# Side-chain swaps in a minibinder designed against heme oxygenase

The target is a heme oxygenase from Actinomycetota, a member of the enzyme family that opens the heme ring. Its site is a mostly helical surface that mixes charged and nonpolar side chains.

Target sequence: MTGQTVDEPFSIVLRRATAEQHDRAESAPFVAELLGGRLGLGGLAALAGQNLFVYTALESAAERWRDDPVAGPFVIDGLERLPGLRADLERLVGPSWSATVRPLPATLAYAERIRDARSAARFVAHHYTRYLGDVSGGQVIAAAMRRQHGDRAGLAFYDFGRLYAGPLRNPAEFRRHYRALLDAAPWTAADRAAMIDESREAFGYNRMIFDELAGDLGLDAA

Starting design, an 89-residue minibinder: MDDLFLEFLRIYGFDDPRGTLRKAKRRQGPRAFGDLAARILRGDIRSVKRVFRNLFDIDDDFDFDELFDFFVYYVRHNRDEVEDYARRL

Predicted starting complex, target first:
């Protein structure tokens, strides 16, 4: 649970309180197999297909929260993933991708959880969990796929060029800015507890999606 | 291993990855990254963290912890490259 130290910035408390769940998501076998080159472009396509449903929910929620005085500052232009993701799906799956891509059970549950976020705190927890990962750990995926597949990889989802054309010039500046937003926001004690719980749940859904992808692709318990 | 370290520095968001690489090599030798990465995979996290801090001019403990945690993540997700390097030693 969150620390009792009221002097610590919340961004530090949140990171520490969710570290275990974060590590579990990052250590999923699907991720290791994808990065190891054993899944090919089919693995990348399968992952992009699930991200479609997650980011549809997340970016729809972002539009609902844009004008909220607490959550709105987190809705940053250039973070939007859907346009690049649609381009990636067209490249990886083909022009009929929308007719063939289907959500897994964990993906549906996660998307519903994001849509059900009824407070600024719970929305920001989902925003935090996805976009901070995308600018950091996601780039490791993109780099590996580019090394393995070159121009055949659909990687527009991982391209933050529009974000970095603004005042935040690189991932380190973006992370620092995001941390400052978390620390300055007027979170109550209940908000902090809810954000920790919701972020833990979000990482759990990310792990379940990876595990279900592994099952669908026939990866055994290697 | 220099290409892998440059990739790591770029992904993390260093403004001058090549300059940072050169400084790290001056401080810890030409194999600093590769040796630390190999030790990470062997589970030697705490001692690596102490050495890793000396590669950078980062005073803020949280900024450093974030960088180090990302280094561990990066190494673990480039395991094959790091293990190949370690076998050549």
């Amino acid at each position: 649970m969150t620390g009792q130290t009221v002097d610590e910035p919340f961004s530090i408390v949140l990171r520490r309180a969710t570290a275990e769940q974060h590590d579990r998501a990052e250590s999923a076998p699907f991720v290791a197999e994808l990065l190891g080159g054993r899944l090919g472009l089919g693995g990348l396509a399968a992952l992009a297909g699930q991200n479609l449903f997650v980011y549809t929910a997340l970016e729809s929620a972002a539009e609902r929260w844009r004008d909220d005085p607490v959550a709105g500052p987190f809705v940053i232009d250039g973070l939007e993933r859907l346009p690049g993701l649609r381009a990636d799906l067209e490249r990886l799956v083909g022009p009929s991708w929308s007719a063939t891509v289907r959500p897994l059970p964990a993906t549906l549950a996660y998307a519903e959880r994001i849509r059900d976020a009824r407070s600024a705190a719970r929305f920001v927890a989902h925003h935090y969990t996805r976009y901070l990962g995308d600018v950091s750990g996601g780039q490791v995926i993109a780099a590996a796929m580019r090394r393995q597949h070159g121009d055949r990889a659909g990687l527009a989802f991982y391209d933050f060029g529009r974000l970095y054309a603004g005042p935040l010039r690189n991932p380190a500046e973006f992370r620092r800015h995001y941390r400052a937003l978390l620390d300055a926001a007027p979170w109550t004690a209940a908000d902090r507890a809810a954000m920790i719980d919701e972020s833990r749940e979000a990482f759990g859904y990310n792990r379940m999606i990876f595990d279900e992808l592994a099952g669908d692709l026939g990866l055994d318990a290697a | 291993m220099d290409d892998l370290f440059l990739e790591f520095l770029r992904i993390y968001g260093f403004d001058d990855p090549r300059g940072t690489l050169r400084k790290a090599k001056r401080r810890q030798g030409p194999r600093a990254f590769g040796d630390l990465a190999a030790r990470i995979l062997r589970g030697d996290i705490r001692s690596v963290k102490r050495v890793f801090r000396n590669l950078f001019d980062i005073d803020d403990d949280f900024d450093f912890d974030e960088l180090f945690d990302f280094f561990v993540y990066y190494v673990r997700h480039n395991r094959d490259e790091v293990e190949d390097y370690a076998r050549r030693l």

All structures and outcomes here are computational predictions, untested by experiment. Each trial alters the best binder so far, called the parent sequence, and its swaps carry forward only if predicted binding improves.

## Trial 1: D63→Q

Binder D63, in helix 5, forms a salt bridge with target R179. Judged against the parent sequence, D63→Q confers essentially no change in predicted binding. The neutral glutamine only grazes target R176 and R179, but binder D60 now pairs with R179, which may compensate.

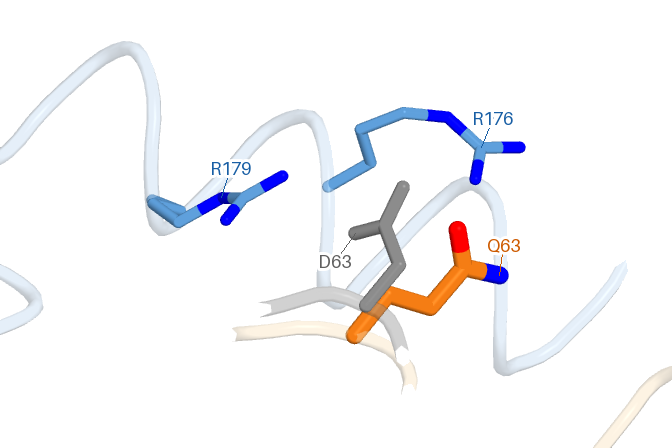
D63→Q beside target R176 and R179, with the old side chain gray, the new one orange and target residues blue. Only one of the repeated predictions is pictured each time, with dashes for its possible hydrogen bonds; a bond that most other predictions lack is treated as absent in the text.

## Trial 2: L4→F, I11→P, E66→I

In binder helix 1, L4 brushes target R147 and I11 rests against target Q139, while E66 in helix 5 bridges target R175 and R179. This variant is predicted to bind far more weakly than the parent sequence.

F4 has no stable contact, P11 still meets Q139, and I66 lies against R175 without pairing charges. Binder D60 picks up R179, but binder D15 loses its hydrogen bond to target N170. Lost charge pairing and a helix-disrupting proline are both plausible causes.

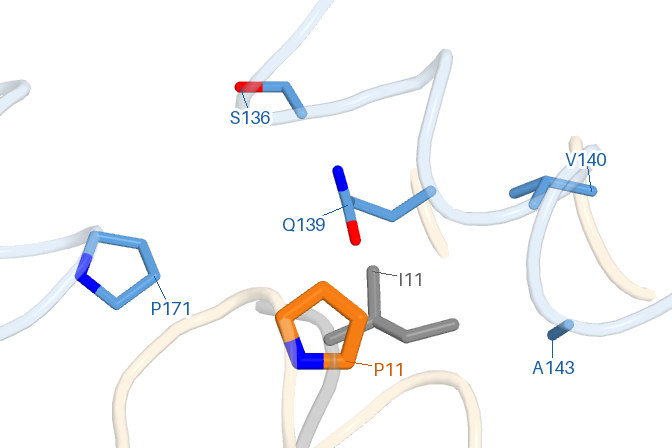
I11→P with target Q139, V140 and A143.

## Trial 3: G13→S, D69→N, D80→K

Binder loop residue G13 skims target N170, P171 and A172. D69 in helix 5 pairs with target R15, and D80 in helix 6 lightly touches target R38. Together, the swaps leave a much weaker binder in the prediction.

S13 sits against P171, while N69 and K80 make no lasting contact. Hydrogen bonds from binder Y12 to target A172 and binder D15 to target N170 disappear. Removing acids near arginines may hurt, as may losing a flexible glycine.

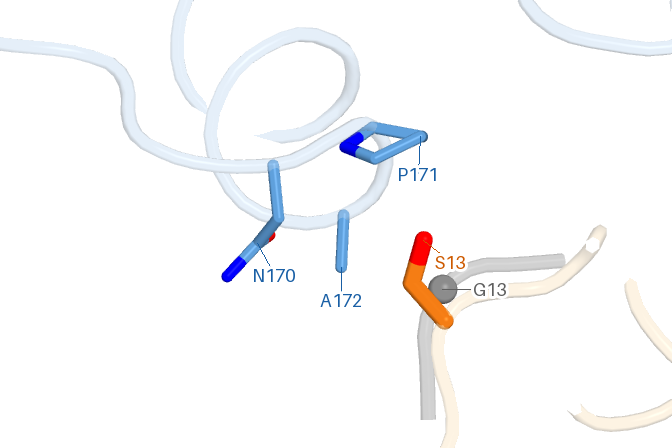
G13→S with target N170, P171 and A172.

## Trial 4: G13→Q, D63→V, E66→Y

Binder G13 lies at the edge of target N170, P171 and A172, while D63 pairs with target R179 and E66 with target R175 and R179. Relative to the parent sequence, this combination is expected to bind far worse.

New contacts do form: Q13 meets target Y164 and P171, V63 meets target A172, R175 and R176, and Y66 lies along target R15, L132 and R175, hydrogen-bonding to the L132 backbone. Binder D60 also pairs with R179. These gains apparently cannot offset the removed acids and the lost hydrogen bonds of binder Y12 and D15.

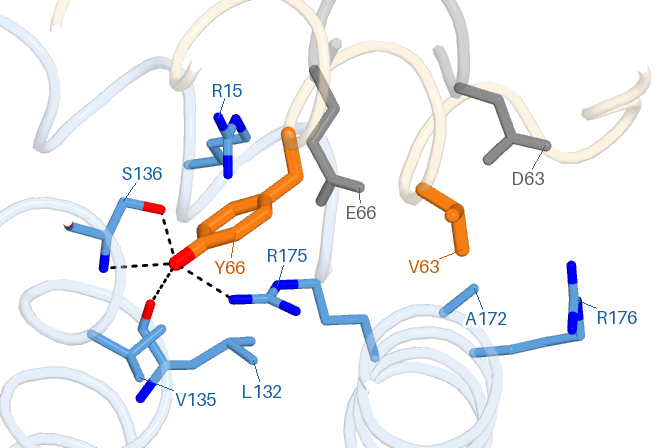
E66→Y and D63→V with target R15, L132, R175 and R176.

## Trial 5: E7→D, Y12→D, D63→F

In binder helix 1, E7 contacts target A143 and pairs with target R147, while Y12 lies against target R175 and makes backbone hydrogen bonds with it and target A172. Binder D63 pairs with target R179. These swaps confer greatly diminished predicted binding.

No reliable pose emerges, so the new contacts are unknown. Shortening an acid, removing a ring and burying or exposing another could each contribute.

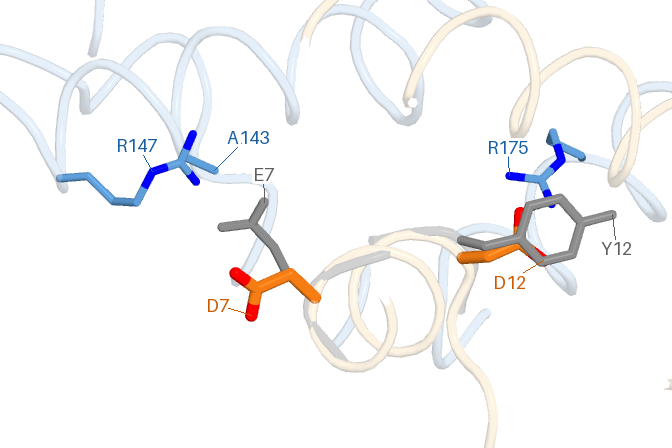
Y12→D and E7→D with target A143, R147 and R175.

## Trial 6: A38→V, H77→M

Binder A38, in helix 3, has no stable target contact. H77, in helix 5, touches target L35 and hydrogen-bonds to the backbone of target E26. This variant is predicted to bind more strongly and becomes the parent sequence.

M77 gives up that hydrogen bond but reaches both L35 and target V140, and binder Y12 loses its bond to target A172. Flexible, nonpolar methionine plausibly suits this hydrophobic patch. V38 stays off the interface, though an effect through the fold cannot be excluded.

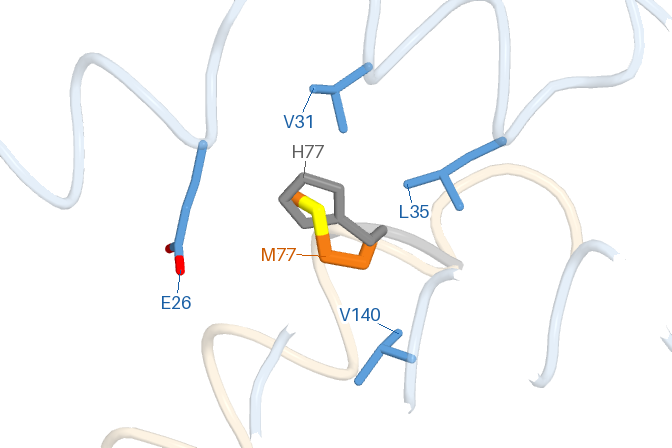
H77→M with target E26, V31, L35 and V140.

## Trial 7: Y12→W, D63→E, E81→L

Binder Y12 lies against target R175, D63 pairs with target R179, and E81 in helix 6 pairs with target R147. The swaps yield a stronger predicted binder, and all three carry forward.

W12 keeps the packing and backbone hydrogen bond with R175, and the longer E63 reaches both target R176 and R179. L81 only grazes R147, and binder E66 loses its bridge to R175. A broader ring and a longer acid may suit these arginines, but neither is tested alone.

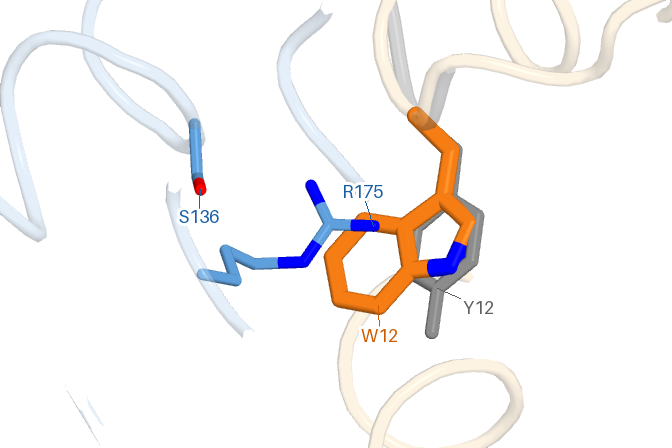
Y12→W with target S136 and R175.

## Trial 8: F70→S, Y73→L, Y74→F

All three rings belong to binder helix 5 and touch target V140. F70 also contacts target S136, while Y73 contacts target E26 and G137, hydrogen-bonding to the G137 backbone. Relative to the parent sequence, the variant is expected to bind worse.

F74 keeps its contact, and L73 adds target L35 but loses the hydrogen bond. S70 hardly reaches the surface, and binder E63 loses target R179. The space vacated at position 70 is a likely contributor.

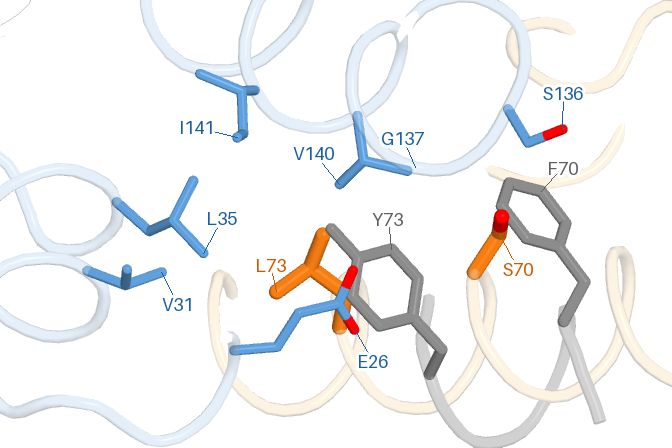
Y73→L and F70→S with target E26, L35, S136, G137 and V140.

## Trial 9: D80→L

In the current parent sequence, D80 forms a salt bridge with target R38. D80→L confers no appreciable change in predicted binding and is not kept. Leucine only brushes target G36 and R38, suggesting that this peripheral charge pair contributes little.

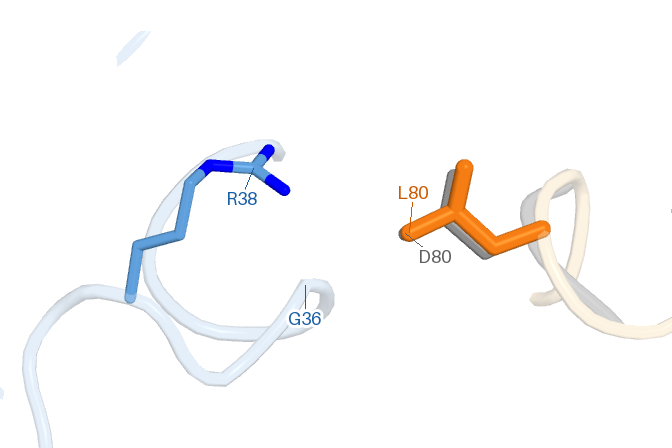
D80→L with target G36 and R38.

## Trial 10: F70→H

Binder F70 rests on target S136 and V140. With F70→H, the design is predicted to bind more weakly than the parent sequence. Histidine keeps S136 but not V140, and binder Y73 loses its hydrogen bond to target G137. A smaller, more polar ring probably covers this patch less well.

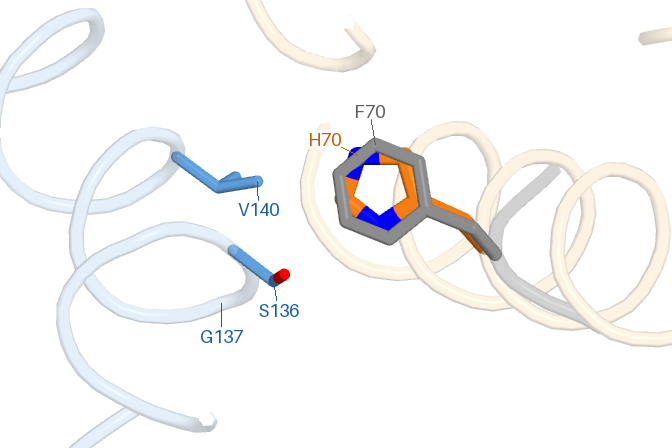
F70→H with target S136, G137 and V140.

## Trial 11: E7→R, E63→L, E66→F

Binder E7 pairs with target R147, E63 with target R176 and R179, and E66 with R179 while touching target R15. The swaps leave a far weaker predicted binder. The complex cannot be placed with confidence, but stripping these acids from an arginine-rich interface, and adding a positive charge, is a plausible cause.

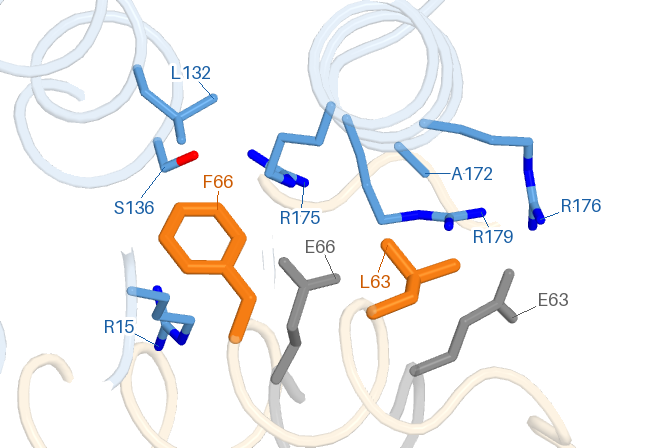
E66→F and E63→L with target R15, R175, R176 and R179.

## Trial 12: Y73→S

Binder Y73 contacts target E26, G137 and V140 and hydrogen-bonds to the G137 backbone. Y73→S is expected to bind better than the parent sequence and is carried forward.

Serine hydrogen-bonds to E26, and binder M77 now extends its contacts to E26 and G137. The small side chain seems to make room for methionine while supplying a polar partner for the glutamate.

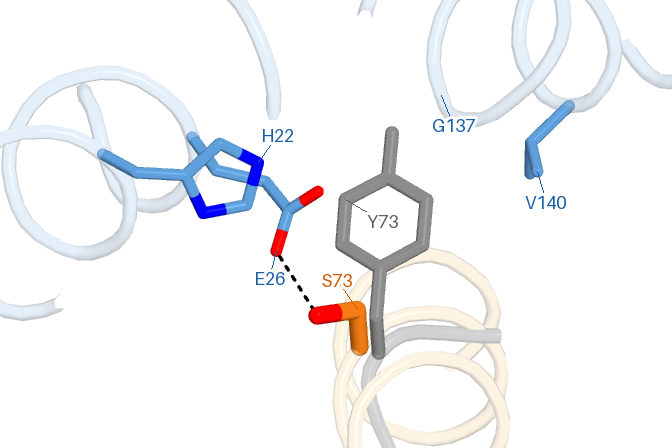
Y73→S with target H22, E26, G137 and V140.

## Trial 13: W12→I

Binder W12 lies against target R175 and hydrogen-bonds to it through the backbone. Judged against the parent sequence, W12→I confers diminished predicted binding. The hydrogen bond survives, but the packing goes, as does the bridge from binder E63 to target R179. Isoleucine probably lacks the broad, flat face that suits arginine.

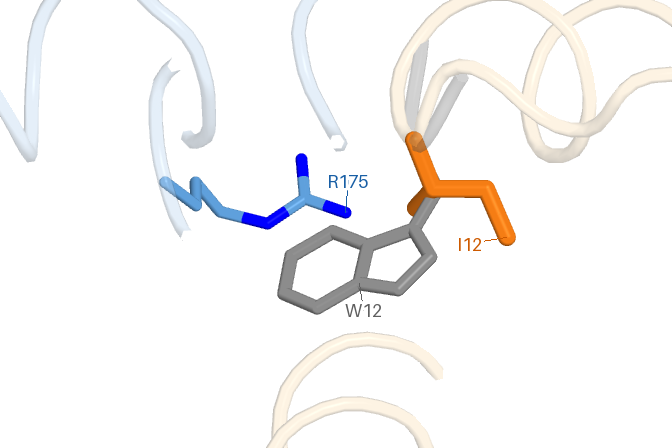
W12→I with target R175.

## Trial 14: D69→E, Y74→H

Binder D69 pairs with target R15, and Y74 touches target V140. This variant is predicted to bind about as strongly as the parent sequence, which stays in place.

Both new residues keep those contacts, suggesting tolerance of similar side chains. Binder W12 gains a backbone hydrogen bond with target A172, while binder E63 loses target R179, so that loss alone need not be costly.

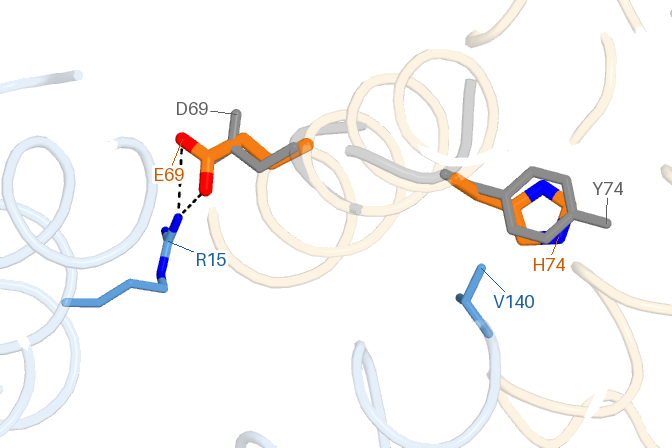
D69→E and Y74→H with target R15 and V140.

## Trial 15: E7→R

Binder E7 touches target A143 and forms a salt bridge with target R147. E7→R leaves a weaker binder in the prediction. Arginine still reaches A143, but the bridge is gone, along with the hydrogen bond from binder N78 to R147. The reversed charge probably unsettles this polar network.

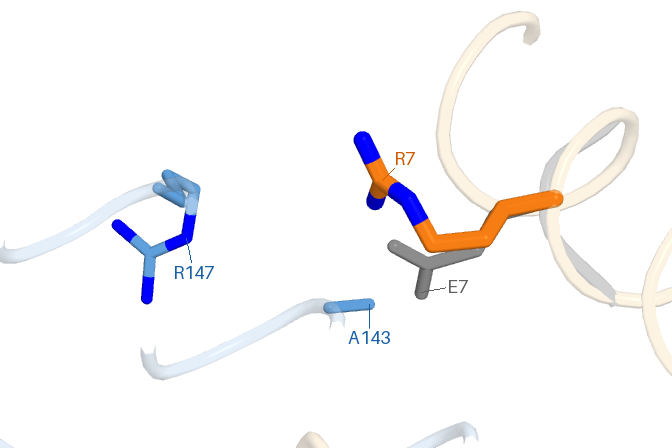
E7→R with target A143 and R147.

## Trial 16: F70→K

Binder F70 covers target S136 and V140. Relative to the parent sequence, F70→K is expected to bind worse. Lysine only skims target H22 and S136. Binder I11 gains contact with S136, but binder M77 loses target G137 and binder E63 loses target R179. As with histidine, a polar side chain seems a poor cover for V140.

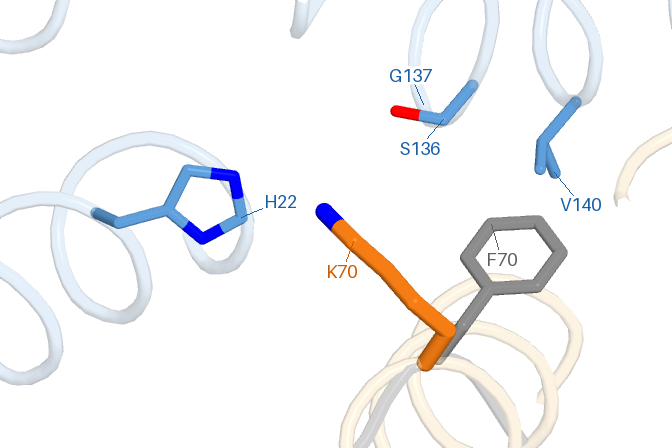
F70→K with target H22, S136, G137 and V140.

## Trial 17: E66→R

In this parent sequence, E66 rests against target R15 without a salt bridge. E66→R confers reduced predicted binding. The arginine contacts R15 and target R179, bringing like charges close together, and binder E63 loses its bridge to target R176. Repulsion is the likely explanation.

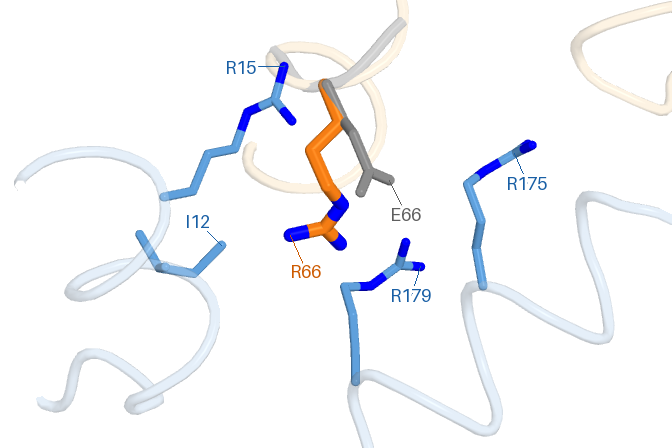
E66→R with target I12, R15, R175 and R179.

## Trial 18: W12→L

Binder W12 meets target R175 through both its ring and its backbone. With W12→L, the design is predicted to bind more weakly than the parent sequence. Only the backbone hydrogen bond remains, and binder E63 loses target R179. New contacts from binder F62 to target P9 and binder E66 to R175 apparently do not make up for the missing ring.

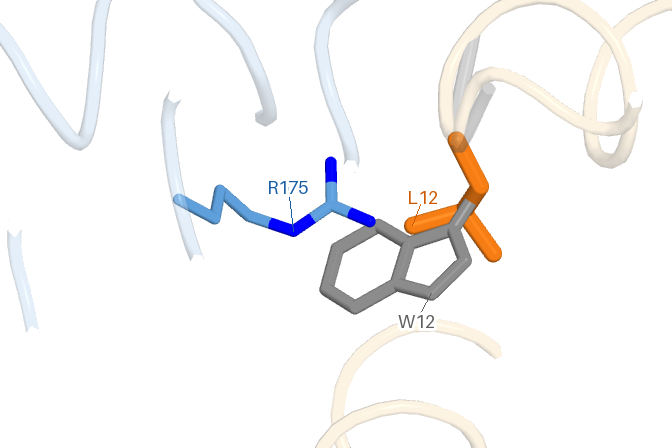
W12→L with target R175.

## The final design

The best design comes from trial 12 and carries Y12→W, A38→V, D63→E, Y73→S, H77→M and E81→L. It is predicted to bind far better than the starting design, with a confidently modelled interface.

Final sequence: MDDLFLEFLRIWGFDDPRGTLRKAKRRQGPRAFGDLAVRILRGDIRSVKRVFRNLFDIDDDFEFDELFDFFVSYVRMNRDLVEDYARRL

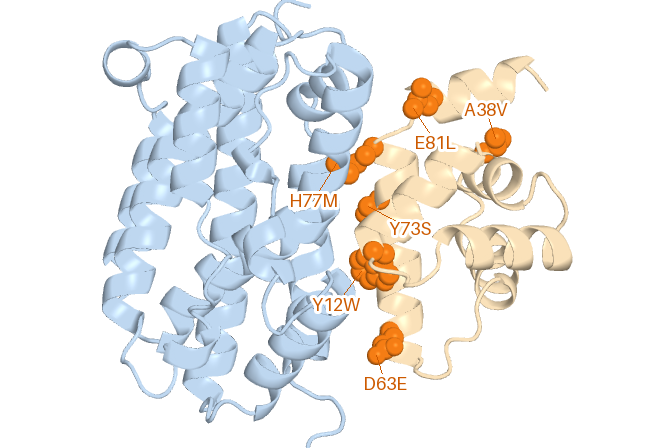
The final complex, with the target pale blue, the binder pale orange and side chains that differ from the start as orange spheres.

## What this target wants from a binder

The predictions favor acids facing the target's arginines: binder E7 at R147, an acid at 69 for R15, and E63 at R176 and R179, although glutamine matches aspartate at 63 in the starting design. The acid at binder position 80 appears dispensable.

They also favor a large aromatic ring at binder position 12 against target R175, and phenylalanine at 70 over target S136 and V140. Methionine at 77 fits between target L35 and V140, alongside a small serine at 73 that bonds to target E26. Binder I11, F62 and Y74 supply further packing, and N78 hydrogen-bonds to target R147.

The changes to avoid, by these predictions, are positive charge at binder positions 7 and 66, aliphatic replacements at 12, polar residues at 70, and trading the acids at 63 and 66 together for hydrophobic side chains.